# Side-chain swaps in a minibinder against a DUF7674 protein

The target was a bacterial DUF7674 domain-containing protein.

Target sequence: MFDVLLEVDPTFQPVWDAFADKWRDQTELPLYLALGDLARHVIGKLEGGQVRELQHIFAVVERWLADGDELVREATTIGLLEDLQNRNFHKTTSPDQLKQWLGPRSAAQWIEVERFWSGQIAKA

Starting binder: SLLEFVKKNVKPDDARMIRKALVVLKMAEDSDKKFKLDIIEELKKELKDAGAPEEDIEEIVKEVKKEFGV

This is the structural model for those sequences.
Amino acid sequence: MFDVLLEVDPTFQPVWDAFADKWRDQTELPLYLALGDLARHVIGKLEGGQVRELQHIFAVVERWLADGDELVREATTIGLLEDLQNRNFHKTTSPDQLKQWLGPRSAAQWIEVERFWSGQIAKA
Amino acid sequence: SLLEFVKKNVKPDDARMIRKALVVLKMAEDSDKKFKLDIIEELKKELKDAGAPEEDIEEIVKEVKKEFGV
């Protein structure tokens, strides 16, 4: 999963190394938290103007949604896409600026995340 | 349900982080207590960094611990 991502964006390697070190005592690395670190990394690139890699990163994300199992697809949606929509992580940018790199499956999932939080799930 | 409470009473962007923690904890249901507490501490840090009031953070953490038996 992350091997392909690290290949297209070597600048994620220090972030991955720090994550793996933090959770090294666990029998399983928490995938959803790793994807959260990726989300903050992506937002950091957007805010720093380092957008060349974003095209390739989101191509990998699109393939995760196309070829991944249910766990991978859910983790990509809740772990990555949901965090990319979180305004708490944006200082000088907004989530809408990321839409230009979303492939068709990523765009569909992005919309589903927006709908989940828009109040389309009825209040009790 | 804890998620419904959070969606009603918490800013949407803070609620996103809480939902993610709940999903992670559900998947770690059979893991040891330390792993679950470490996940909860990560949530607490994220909420604090987001500027959520400390009183709200403590209430959320308390409810999450109760839900997952830690």

All structures were computed, and the binding outcomes drawn from them are predictions rather than measurements.

## 1. D13T/D14H

Against the target, the D13T/D14H form was predicted to perform far worse than the template (the best design so far, here the starting binder). Early in binder helix 2, D13 had hydrogen-bonded to target N86 and R87, and D14 to target N88. The variant could not be placed reliably, suggesting that at least one aspartate helped position the helix.

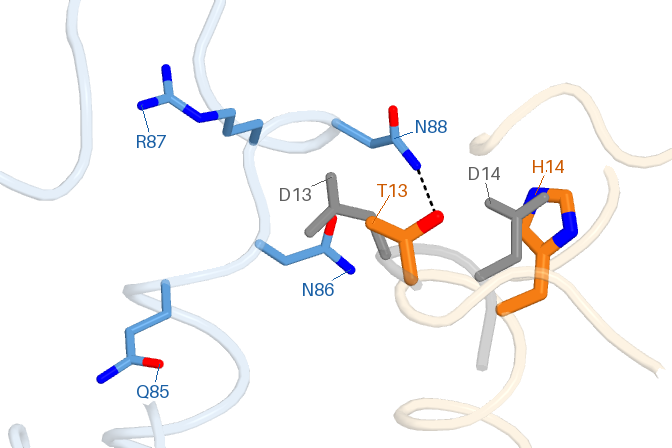
D13T/D14H near target N86, R87 and N88, with old side chains gray, new ones orange and target residues blue. Throughout, dashed lines are the polar contacts of just the one model drawn; the description keeps to bonds found in a majority of the models.

## 2. R19H

With R19H, the modelled binder gripped the target about as well as the template. In helix 2, R19 had lain against target I78, F116 and W117 and formed a salt bridge with E82. Histidine kept that packing and hydrogen-bonded to E82, so a full charge seemed dispensable. The swap was not kept.

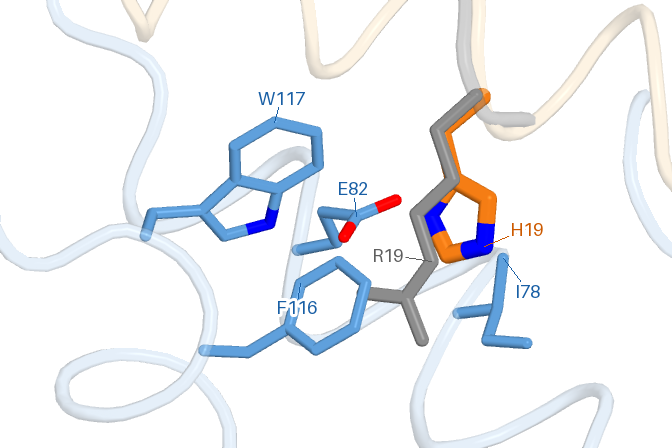
R19H among target I78, E82, F116 and W117.

## 3. R16W

The R16W variant was predicted to engage the target far less strongly than the template. From helix 2, R16 had touched target E82, Q85, N86 and W117, hydrogen-bonding to Q85. No dependable binding arrangement emerged with tryptophan, whose rigid bulk probably suited this largely polar site poorly.

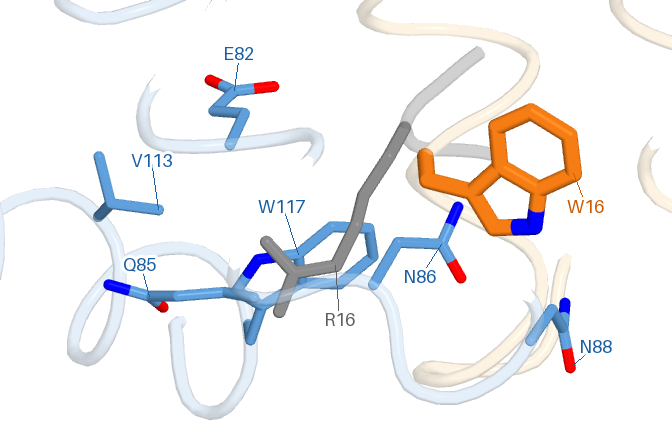
R16W beside target E82, Q85, N86 and W117.

## 4. D14Y/A50L

The D14Y/A50L form performed worse than the template in the predictions. In helix 3, L50 extended alanine's contact with target N88 to F89. Binder Y14, however, lost aspartate's hydrogen bond to N88 and found no stable partner, while the D13 backbone bond to target N86 disappeared. These polar losses may have outweighed the gains.

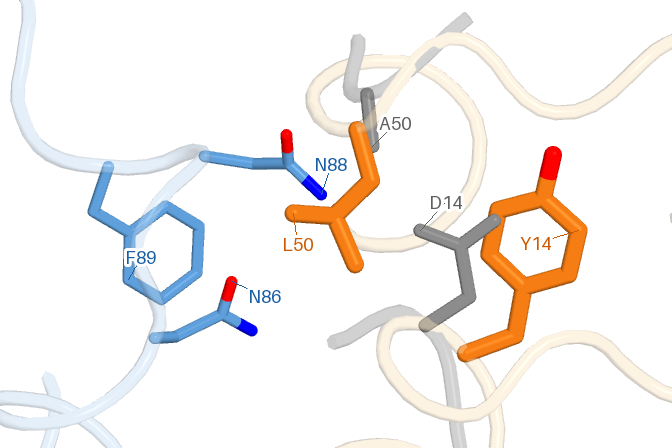
D14Y/A50L near target N86, N88 and F89.

## 5. P12I

With P12I, the binder's predicted grip was about the same. At the start of helix 2, proline had only grazed target W117, whereas isoleucine rested against W117 and I121. Binder R16 gained a salt bridge to target E82, but K7 lost its W117 contact and its hydrogen bond to the target F116 backbone, perhaps cancelling the benefit.

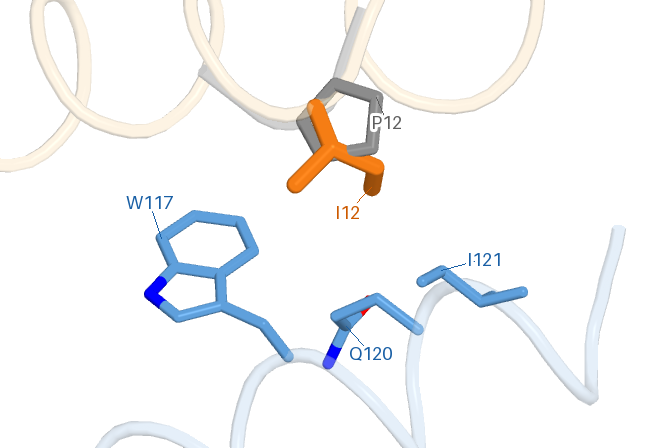
P12I beside target W117, Q120 and I121.

## 6. A50Y

The A50Y variant was computed to engage the target about as strongly as the template. Like leucine, tyrosine reached both target N88 and F89. Since a large residue was tolerated here, D14Y became the likelier cause of the decline in trial 4.

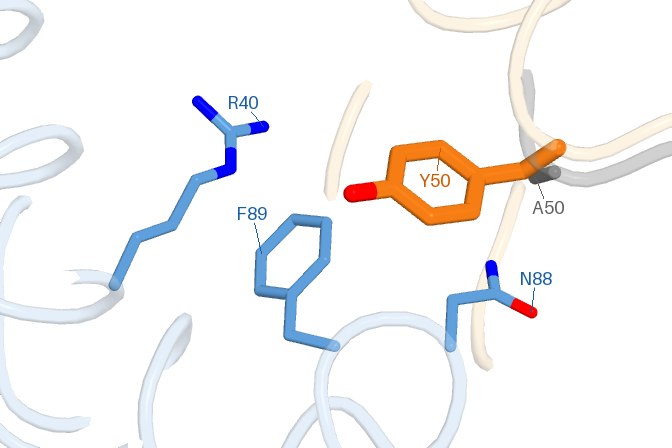
A50Y near target R40, N88 and F89.

## 7. K11P/A50S

Against the target, the modelled K11P/A50S form performed on a par with the template. In the loop before helix 2, K11 had made no lasting contact, and proline merely brushed target I121. Serine preserved alanine's contact with target N88, consistent with position 50 being permissive.

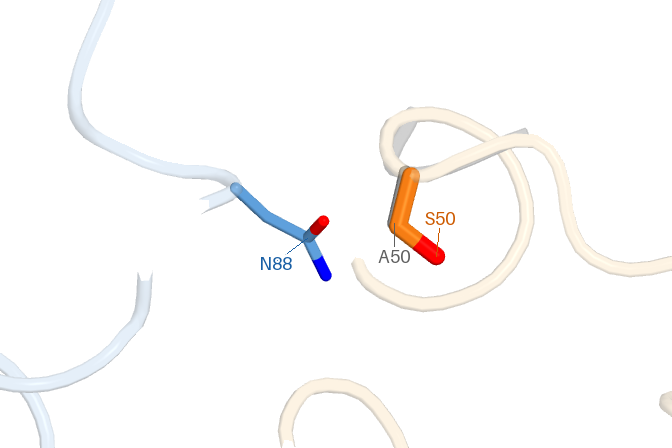
A50S beside target N88.

## 8. K7L/R19H

With K7L/R19H, the binder was expected to grip about as well as the template. In helix 1, K7 had touched target F116 and W117 and hydrogen-bonded to the F116 backbone. Leucine, lacking a side-chain donor, lay against W117 and Q120. Binder H19 again bonded to target E82 and kept W117, but lost I78 and F116 without evident net cost.

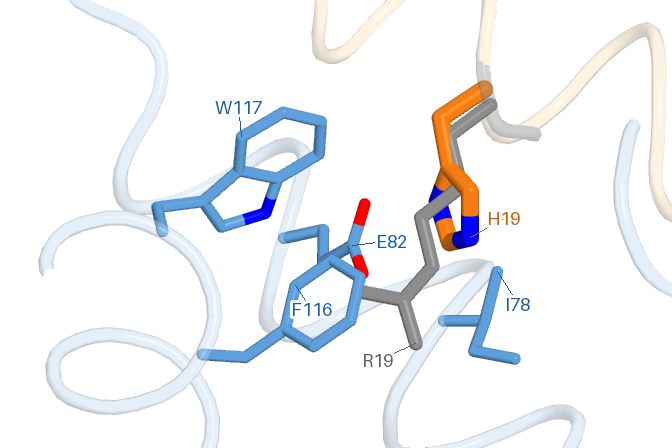
R19H with target I78, E82, F116 and W117.

## 9. R19K/M27L

The R19K/M27L variant engaged the target about as strongly as the template in the model. Binder K19 preserved the salt bridge to target E82 but no longer reached I78. Late in helix 2, L27 retained methionine's contact with target Y32 but not L71. Both shorter side chains apparently preserved enough of the original chemistry.

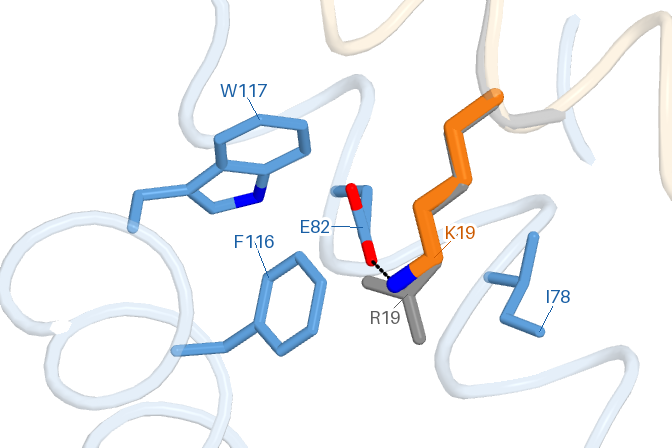
R19K among target I78, E82, F116 and W117.

## 10. K7L

The K7L form was predicted to perform on a par with the template. Leucine again exchanged target F116 for Q120 while keeping W117. Lysine's hydrogen bond to the F116 backbone therefore seemed to contribute little, or to be replaceable by packing.

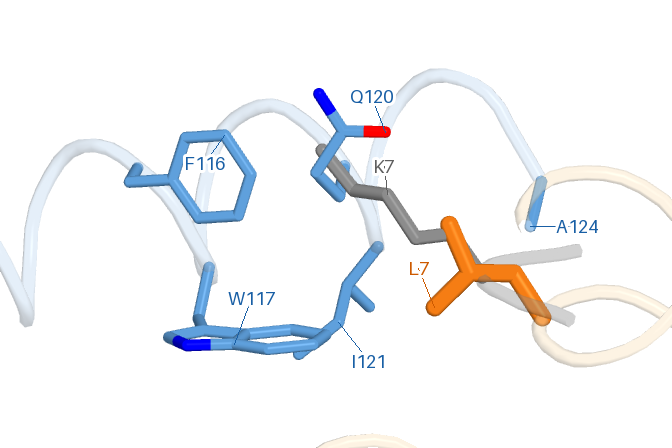
K7L near target F116, W117 and Q120.

## 11. V23K/M27Y

With V23K/M27Y, the computed grip stayed about the same. In helix 2, V23 had touched only target Y32; lysine added I78 and a salt bridge to E74. Meanwhile, binder Y27 kept target L71 but lost Y32, as did binder K20. These losses may have offset the new charge pair.

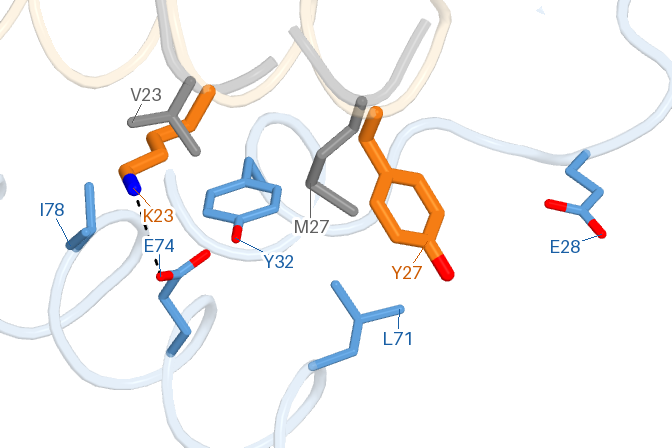
V23K/M27Y near target Y32, L71, E74 and I78.

## 12. A15I/F35M

The A15I/F35M variant was predicted to engage the target about as strongly as the template, which remained the starting binder. In helix 2, I15 touched target W117 just as alanine had. In helix 3, M35 retained phenylalanine's contacts with target Q26 and P30 but lost W23. Binder I39 now met W23, possibly compensating.

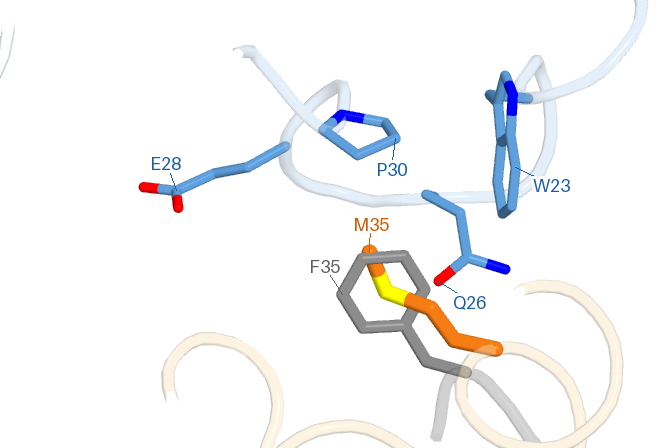
F35M near target W23, Q26 and P30.

## 13. K11P/F35Y

Against the target, the K11P/F35Y form was predicted to perform better, and it became the template. Binder P11 made no persistent contact. Y35 kept target W23 and Q26 and touched E28 instead of P30, its hydroxyl perhaps suiting this polar loop. K11P had brought no gain alongside A50S, which pointed toward tyrosine, but neither swap was tested alone.

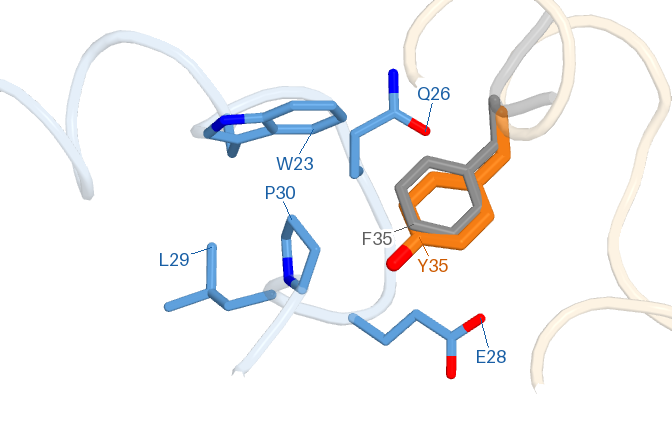
F35Y beside target W23, Q26, E28 and P30.

## 14. P12K

With P12K, the modelled binder gripped the target far better, and the swap joined the template. Where proline had lacked a steady partner, lysine lay against target W117 and I121, and binder R16 gained a salt bridge to target E82. Lysine's long chain can pack well along an aromatic ring. Yet isoleucine had produced these contacts without benefit, so they did not explain the gain alone. The charge, the neighbouring P11 or the survival of K7's packing may have mattered.

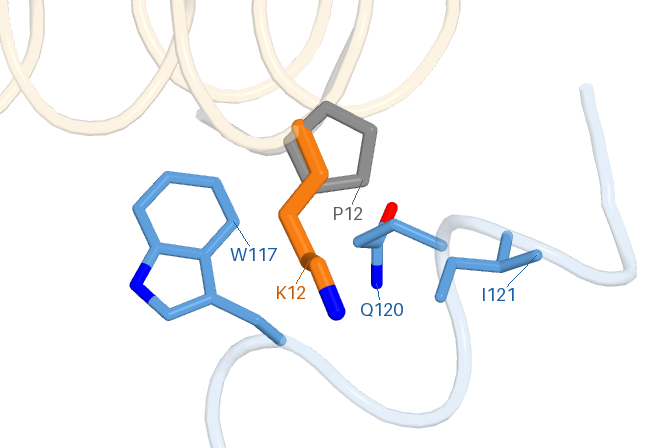
P12K beside target W117, Q120 and I121.

## 15. M17L

The M17L variant was computed to engage the target less strongly than the template and was set aside. In helix 2, methionine had spanned target N88 and F89, whereas leucine reached only F89. Binder K20 also lost hydrogen bonds to the backbone of target Y32 and G79 and sat near the like-charged R40. The branched side chain may have unsettled the helix's seating.

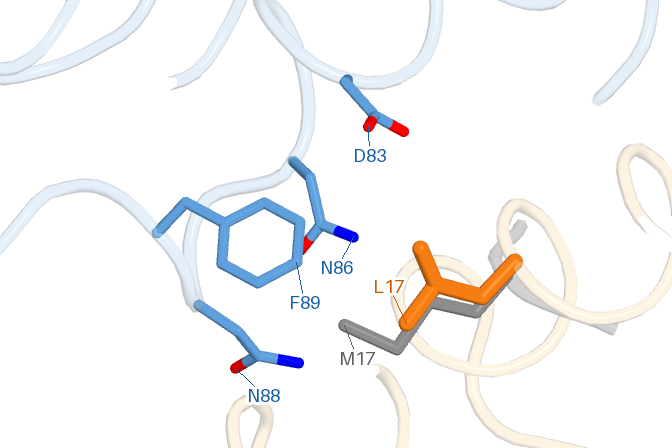
M17L near target D83, N86, N88 and F89.

## 16. R19W/D38Y

The R19W/D38Y form performed far worse than the template in the predictions and was dropped. Binder W19 retained arginine's packing but lost the salt bridge to target E82. In helix 3, Y38 kept target W23 and exchanged aspartate's hydrogen bond to Q26 for one to K22. Histidine and lysine at position 19 had both kept a polar link to E82, making its loss a plausible cause, although D38Y could also have contributed.

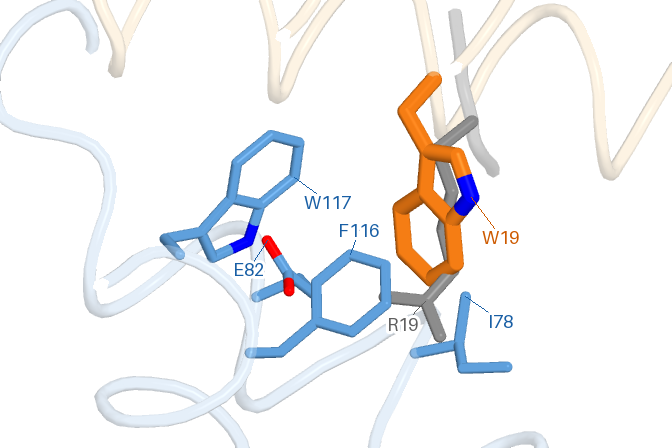
R19W among target I78, E82, F116 and W117.

## The resulting design and the target's preferences

The best design carried K11P/P12K/F35Y and was predicted to bind far better than the starting binder.

Final sequence: SLLEFVKKNVPKDDARMIRKALVVLKMAEDSDKKYKLDIIEELKKELKDAGAPEEDIEEIVKEVKKEFGV

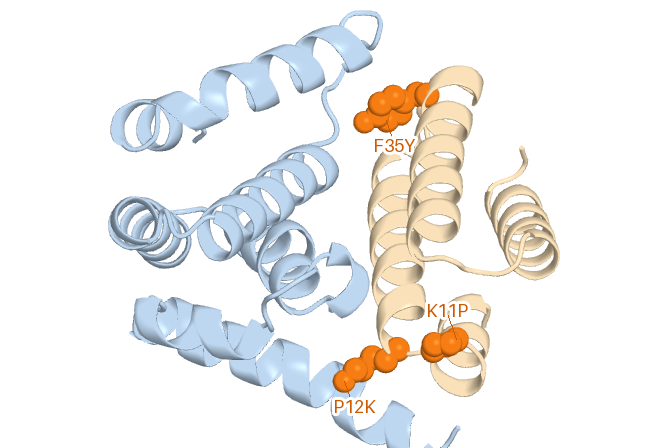
The final complex, with the target pale blue, the binder pale orange and the K11P/P12K/F35Y side chains as orange spheres.

The predictions favored an interface carried by binder helix 2. Lysine at 12, following proline at 11, suited target W117 and I121. Aspartates at 13 and 14 supplied hydrogen bonds to target N86 through N88, and flexible methionine at 17 covered N88 and F89. Binder R16, R19 and K20 paired with target E82 and D83, although position 19 also accepted histidine or lysine and position 20 was never varied. On helix 3, the favored design set tyrosine at 35 against target W23 and the adjoining loop.

The predictions disfavored tryptophan at 16, leucine at 17, the R19W/D38Y pair and both pairs that removed D14. Added bulk at 15 or 50 brought no predicted gain, and preserving the polar contacts of helix 2 appeared to matter more than enlarging side chains.